Interviewer: The target is a histidine kinase from Alphaproteobacteria, possibly just one domain of it: MAQILKPDDLKKISEDAIMEQLKEDLAKKRQSDQANEDMKKAFQSRDVAPQAAERINAAVRAAASRGVREVLVLRFPASFTNDGGRSINNAEPDWPNSLEGFGKRAFQYFEKELRPLGFKVRAEIVSFPDGVPGDVGMYLAW

The starting nanobody, numbered sequentially along its chain, is: DVQLQESGGGLVQAGGSLRLSCAASGSISDYWKVGWWRQAPGKEREFVARIRSSGDTLLADSVKGRFTISIDSAENTLALQMNRLKPEDTAVYYCFARDDGLYWGQGTQVTVSS

Designer: Every structure and binding effect discussed here is a computational prediction, not a measurement.

Interviewer: The nanobody's Arg98, in CDR3, rests against the target's Ala91. Would Arg98→Leu be preferred over the starting design?

Designer: No, the starting design is predicted to bind better. The candidate has no reliable pose, so contacts offer no explanation, though a purely hydrophobic side chain may suit this spot poorly.

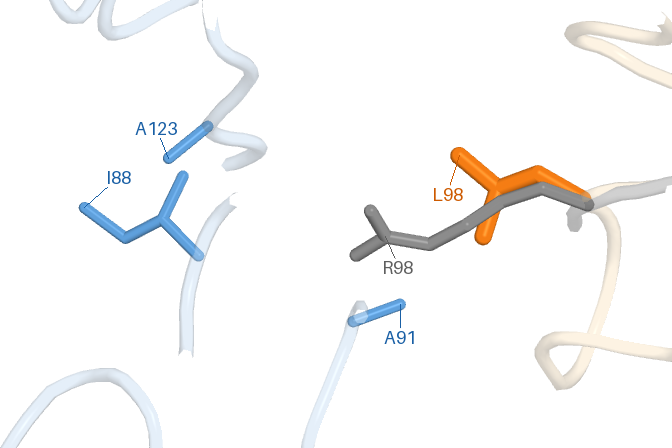
Arg98→Leu overlaid on the earlier pose near Ile88, Ala91 and Ala123, with the old side chain gray, the new one orange and target residues blue. Only one of the repeated predictions is pictured each time, with dashes for its possible hydrogen bonds; only those that persist from model to model count as bonds in the text.

Interviewer: Asp100, also in CDR3, forms a salt bridge with the target's Lys120. True or false: Asp100→Thr would outperform the starting design.

Designer: False, it is expected to underperform, and its placement is uncertain. Threonine is neutral, so the likely cost is the charge pairing.

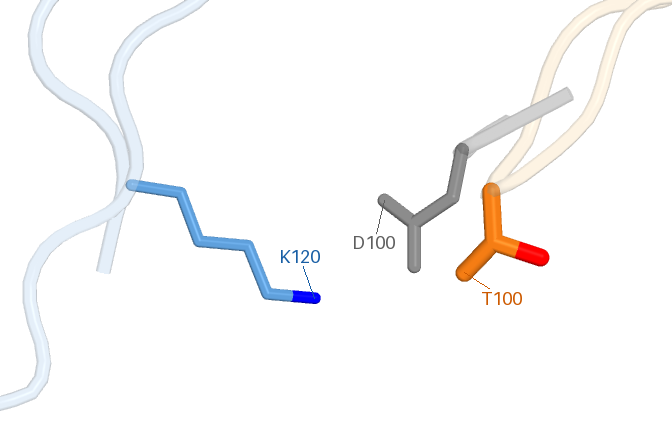
Asp100→Thr overlaid on the earlier pose beside the target's Lys120.

Interviewer: Tell me what Arg98→Ser, replacing the side chain that meets the target's Ala91, does to affinity.

Designer: It raises predicted affinity, making this the incumbent. Ser98 has no lasting contact, but the nanobody's Asp100 gains a salt bridge to the target's Arg122. A small polar residue may let CDR3 settle differently, at little cost while the arginine is contributing only packing.

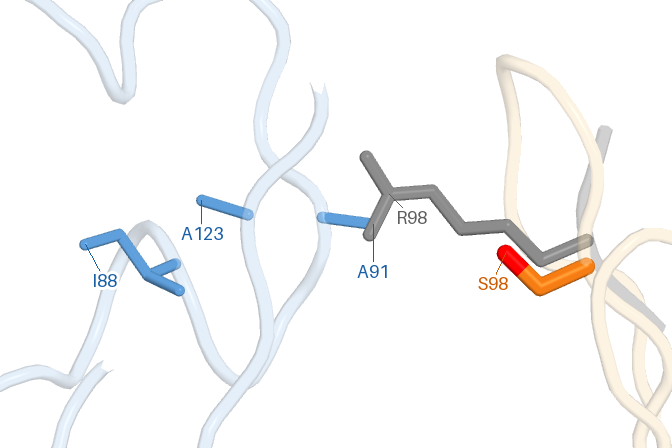
Arg98→Ser with the target's Ile88, Ala91 and Ala123.

Interviewer: Lys33 in CDR1 pairs with the target's Glu124, while Ser98 holds nothing steadily. Does Lys33→Ala/Ser98→Arg bind more tightly or more loosely than the incumbent?

Designer: More tightly, by prediction, and both mutations carry forward. Ala33 makes no steady contact, but Arg98 now hydrogen-bonds to the target backbone at Ile88, Asn89 and Ala123 and packs against Ala91. The nanobody's Trp37 also gains packing on the target's Phe128, and its Arg50 on Glu124.

This candidate differs from the start only at position 33, so the gain over the start belongs to Lys33→Ala. Removing the lysine may relieve crowding among positive side chains and let Arg98 reach the backbone.

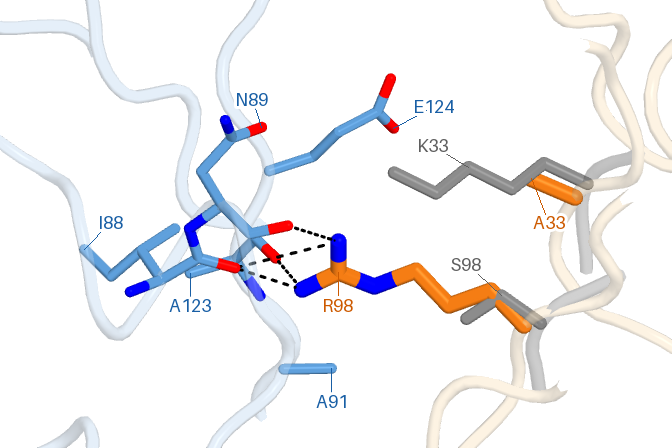
Lys33→Ala/Ser98→Arg with the target's Ile88, Asn89, Ala91, Ala123 and Glu124.

Interviewer: Leu102 in CDR3 lies against the target's Asn90. Would Leu102→Arg be preferred?

Designer: No, neither has a predicted edge, so leucine stays. Arg102 keeps the packing and adds hydrogen bonds to the target backbone at Asn89 and Asn90. However, Arg98 loses its bond to the target's Ile88, and the newly gained packing by Trp37 and Arg50 disappears. The gains and losses plausibly cancel.

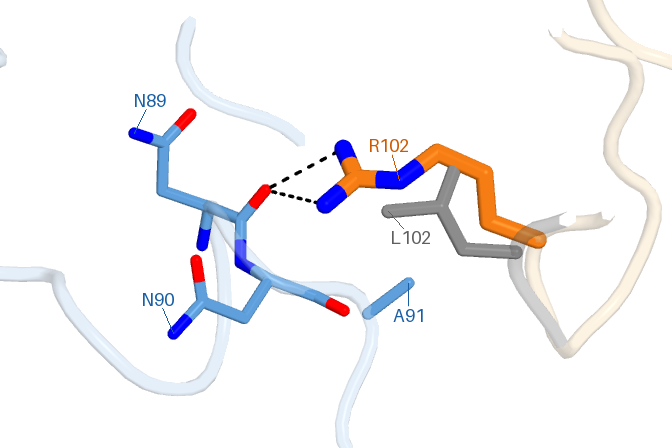
Leu102→Arg with the target's Asn89, Asn90 and Ala91.

Interviewer: Arg98 now bonds to the target's backbone and touches its Ala91. True or false: Arg98→Ile would outperform the incumbent.

Designer: False, it is predicted to fall far short, with no dependable pose. Isoleucine's side chain cannot donate hydrogen bonds, which probably leaves those backbone carbonyls without a partner.

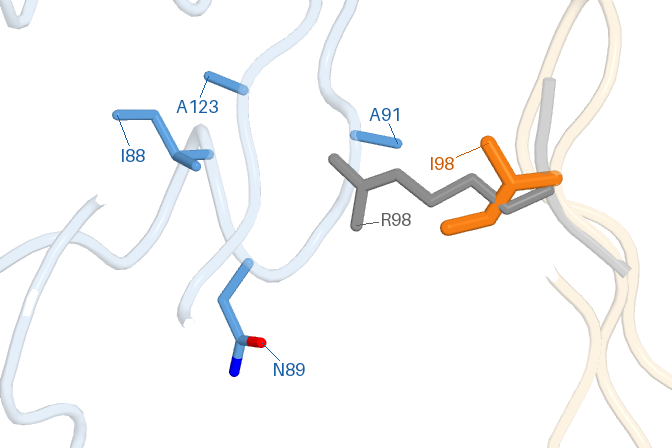
Arg98→Ile overlaid on the earlier pose near the target's Ile88, Asn89, Ala91 and Ala123.

Interviewer: What does Arg98→His do to affinity, replacing that same backbone-binding arginine?

Designer: It lowers computed affinity. His98 still touches the target's Ala91, and the backbone of the nanobody's Asp99 gains a hydrogen bond to the target's Arg122. But position 98 loses its hydrogen bonds, and Arg50 its packing on the target's Glu124. Histidine seems too short to span the site.

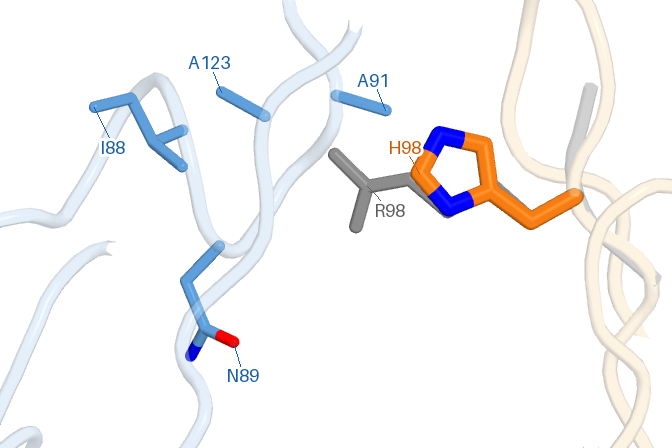
Arg98→His with the target's Ile88, Asn89, Ala91 and Ala123.

Interviewer: Trp32 in CDR1 hydrogen-bonds to the target's Glu70 and lies across Glu70, Arg122, Ala123, Glu124 and Tyr139. Is Trp32→Arg tighter or looser?

Designer: Much looser in the prediction, and no convincing pose emerges. The nearby glutamates might seem inviting, but arginine gives up the aromatic ring and brings positive charge close to the target's Arg122. Either could be responsible.

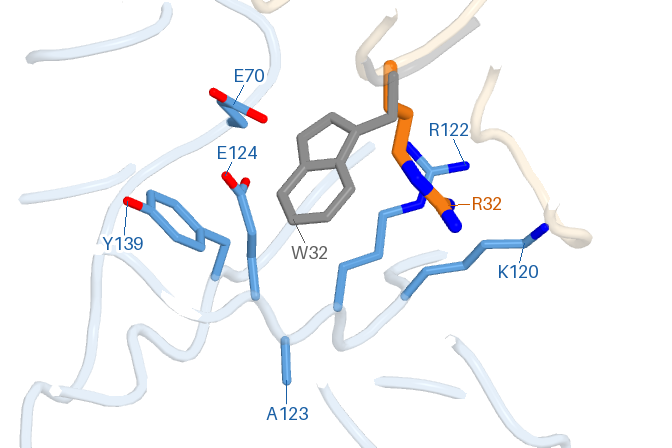
Trp32→Arg overlaid on the earlier pose near the target's Glu70, Lys120, Arg122, Ala123, Glu124 and Tyr139.

Interviewer: Arg98→Lys keeps the charge of the residue bonding to the target's Ile88, Asn89 and Ala123. Would it be preferred?

Designer: No, the incumbent is predicted to bind far better. Lys98 retains only the bond to Ala123. Packing is also lost between Arg50 and the target's Glu124, and between the nanobody's Leu58 and the target's Phe128. Charge alone appears insufficient: arginine's broad guanidinium group can bridge backbone sites that a single amine cannot.

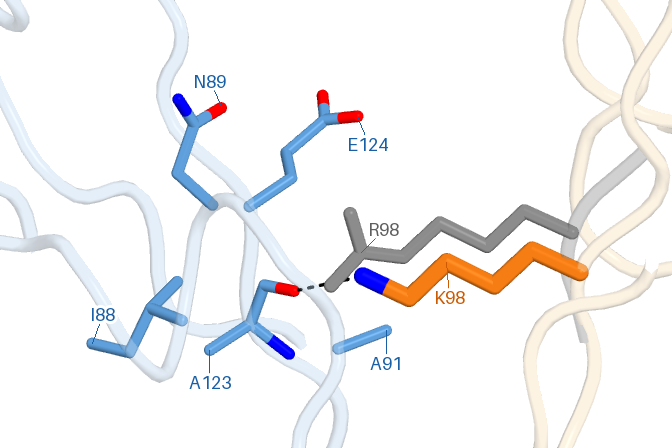
Arg98→Lys with the target's Ile88, Asn89, Ala91, Ala123 and Glu124.

Interviewer: Framework-adjacent Arg50, in CDR2, packs against the target's Glu124 and forms a salt bridge with it. True or false: Arg50→His would outperform the incumbent.

Designer: False, it is expected to do much worse, and its position on the target is unresolved. Histidine is shorter and mostly neutral, so it probably cannot sustain the salt bridge.

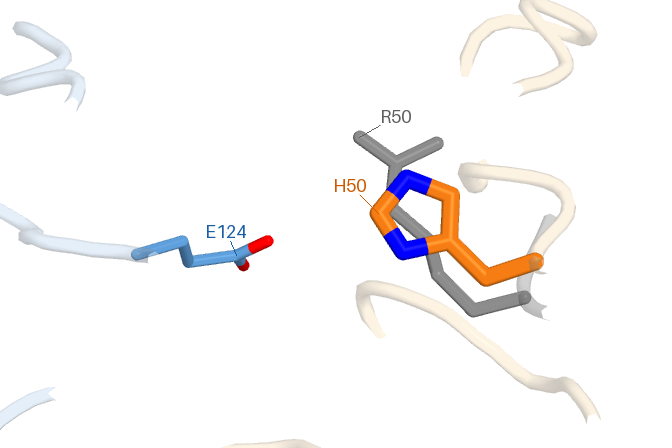
Arg50→His with the target's Glu124.

Interviewer: Arg52, also in CDR2, forms salt bridges with the target's Glu70 and Glu124, and both hydrogen-bonds to and packs against its Tyr139. Tell me what Arg52→Leu does to affinity.

Designer: It lowers predicted affinity sharply, leaving no trustworthy pose. Leucine would put a hydrocarbon between two carboxylates, with nothing to balance their charge.

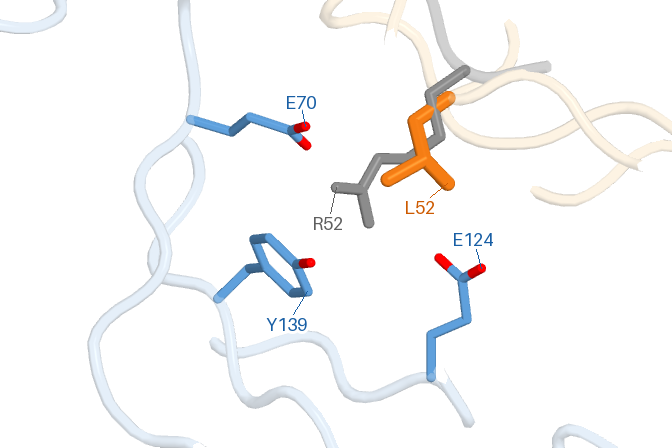
Arg52→Leu overlaid on the earlier pose near the target's Glu70, Glu124 and Tyr139.

Interviewer: Does Arg50→Lys, changing the other partner of the target's Glu124, bind more tightly or more loosely?

Designer: Neither, it is modelled to bind about as well, and arginine stays. Lys50 keeps the salt bridge and adds a hydrogen bond to the backbone of the target's Ile125. Meanwhile Trp32 loses its hydrogen bond to the target's Glu70 and its packing on Ala123 and Glu124. Given the histidine result, a long, positively charged side chain seems to be what matters at position 50.

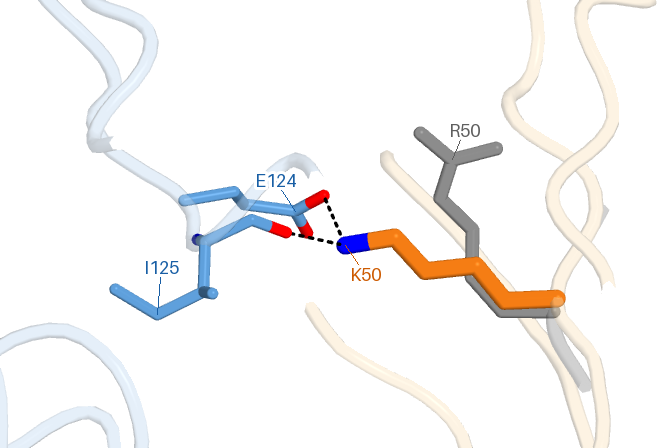
Arg50→Lys with the target's Glu124 and Ile125.

Interviewer: Would Arg52→Phe be preferred, putting a ring where arginine meets the target's two glutamates and Tyr139?

Designer: No, the prediction strongly favors the incumbent, and the candidate cannot be placed with confidence. A ring could in principle stack on the tyrosine, but that is unlikely to repay two lost salt bridges.

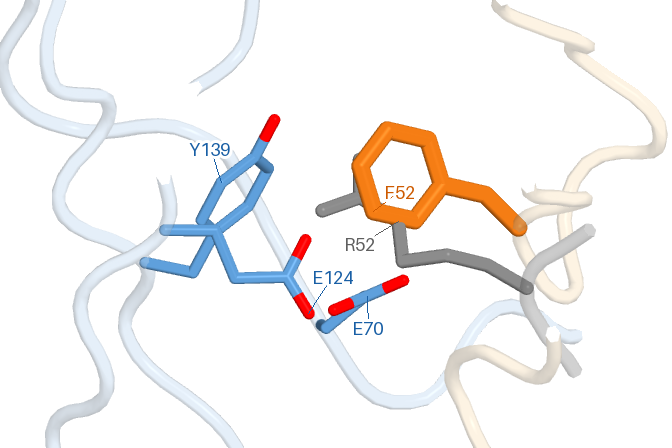
Arg52→Phe with the target's Glu70, Glu124 and Tyr139.

Interviewer: True or false: Arg98→Tyr, at the position that bonds to the target's backbone and touches its Ala91, would outperform the incumbent.

Designer: False, it underperforms by a wide predicted margin, without a settled pose. One hydroxyl on a rigid ring probably cannot reproduce arginine's spread of hydrogen bonds.

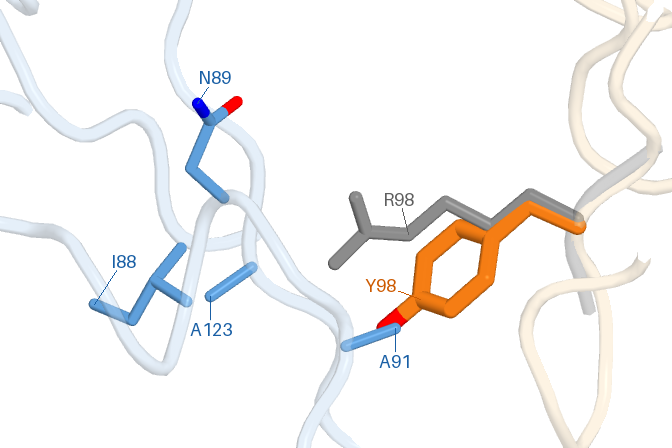
Arg98→Tyr overlaid on the earlier pose near the target's Ile88, Asn89, Ala91 and Ala123.

Interviewer: Trp32 covers the target's Arg122 and its neighbors, including Glu70 and Glu124. What does Trp32→Glu do to affinity?

Designer: Computed affinity drops steeply, and the pose is unreliable. Glutamate could pair with Arg122, but it would also face two acidic residues. Since both charges fare badly here, losing the ring is a plausible common cause.

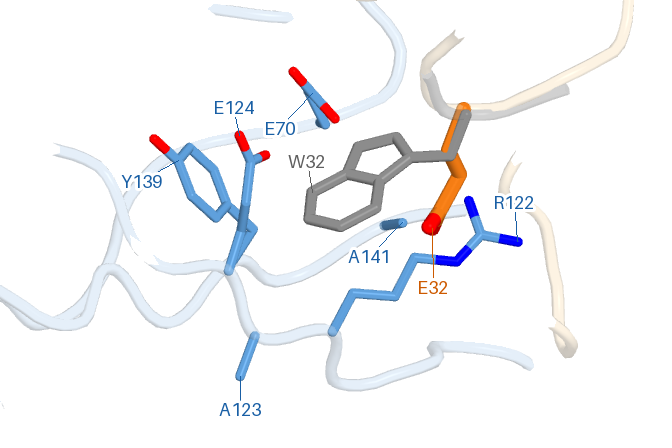
Trp32→Glu overlaid on the earlier pose near the target's Glu70, Arg122, Ala123, Glu124, Tyr139 and Ala141.

Interviewer: Is Arg52→Pro tighter or looser, replacing the link to the target's Glu70, Glu124 and Tyr139?

Designer: Far looser, as predicted, with no clear binding position. Proline may distort CDR2, but leucine and phenylalanine also fare badly, so the simplest explanation is the loss of arginine's charged, hydrogen-bonding tip.

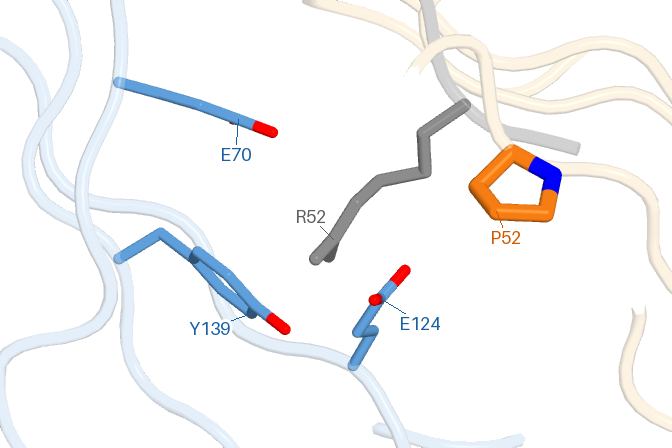
Arg52→Pro with the target's Glu70, Glu124 and Tyr139.

Interviewer: Trp32→Phe puts a smaller ring where tryptophan bonds to the target's Glu70 and spreads over Arg122, Ala123, Glu124 and Tyr139. Would it be preferred?

Designer: Yes, it is predicted to bind better and becomes the incumbent. Phe32 packs only against the target's Arg122. Arg52 also loses its hydrogen bond to the target's Tyr139, and Asp100 its salt bridge to Arg122. These losses do not explain the gain. Perhaps the smaller ring fits more easily; in any case, tryptophan's hydrogen bond appears dispensable.

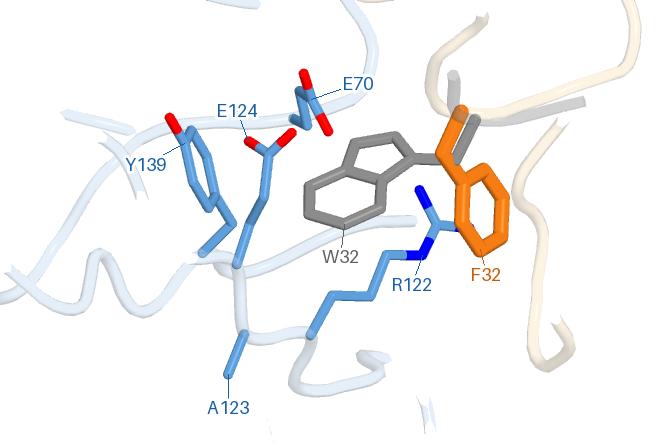
Trp32→Phe with the target's Glu70, Arg122, Ala123, Glu124 and Tyr139.

Interviewer: Ser54 in CDR2 only grazes the target's Val68 and Glu70. True or false: Ser54→Ala would outperform the incumbent.

Designer: False, it is expected to be far weaker. Ala54 brushes the same residues, Phe32 gains packing on the target's Glu70, and Arg50 loses packing on its Glu124. Such small shifts hardly account for the drop. The serine hydroxyl might help shape CDR2, but that is conjecture.

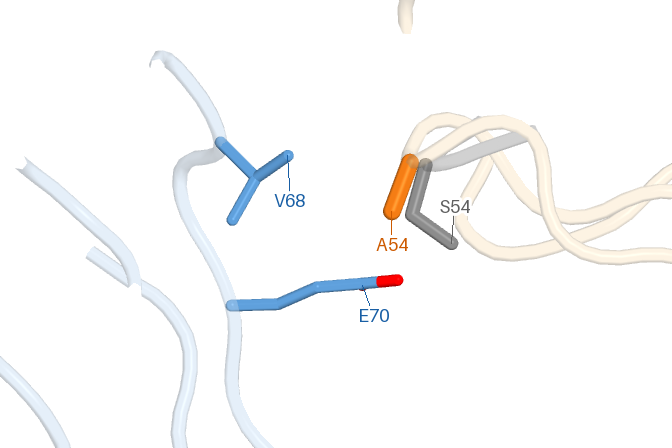
Ser54→Ala with the target's Val68 and Glu70.

Interviewer: Which design comes out best overall?

Designer: The one carrying Trp32→Phe/Lys33→Ala. It is predicted to bind far better than the start, though its modelled interface is only moderately certain. Its sequence is: DVQLQESGGGLVQAGGSLRLSCAASGSISDYFAVGWWRQAPGKEREFVARIRSSGDTLLADSVKGRFTISIDSAENTLALQMNRLKPEDTAVYYCFARDDGLYWGQGTQVTVSS

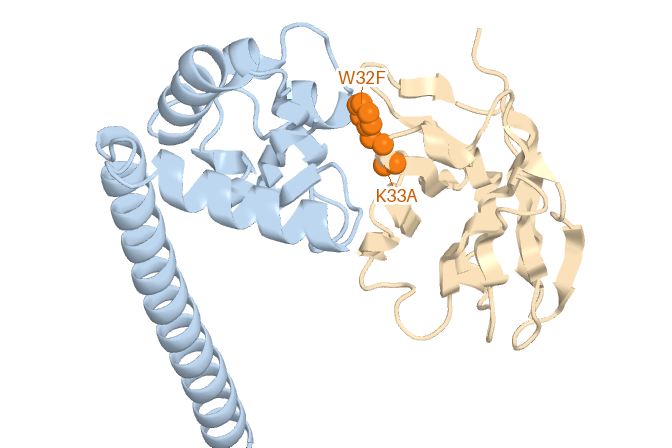
The whole final complex, with the target pale blue, the nanobody pale orange and the side chains that differ from the start as orange spheres.

Interviewer: What does this target want from a binder?

Designer: The predictions favor well-placed positive charges at its acidic strand surface: arginine at binder position 52 for the target's Glu70 and Glu124, and arginine or lysine at 50 for Glu124. At 33 they favor alanine over another lysine, despite the salt bridge lost. With that alanine present, arginine at 98 does best, linking the target backbone at Ile88, Asn89 and Ala123. Position 32 suits an aromatic ring against the target's Arg122, with phenylalanine ahead of tryptophan.

Around these, the nanobody's Trp37, Phe47 and Leu58 pack against the target's Phe128, though none is tested by mutation. Leucine and arginine serve about equally at 102.

The predictions argue against charge at 32, nonpolar residues at 52, histidine at 50, and replacing Arg98 once it bonds to the backbone. They also favor keeping Ser54 and, on evidence from the starting design, Asp100. Added contacts alone are a poor guide to which candidate is predicted to bind better.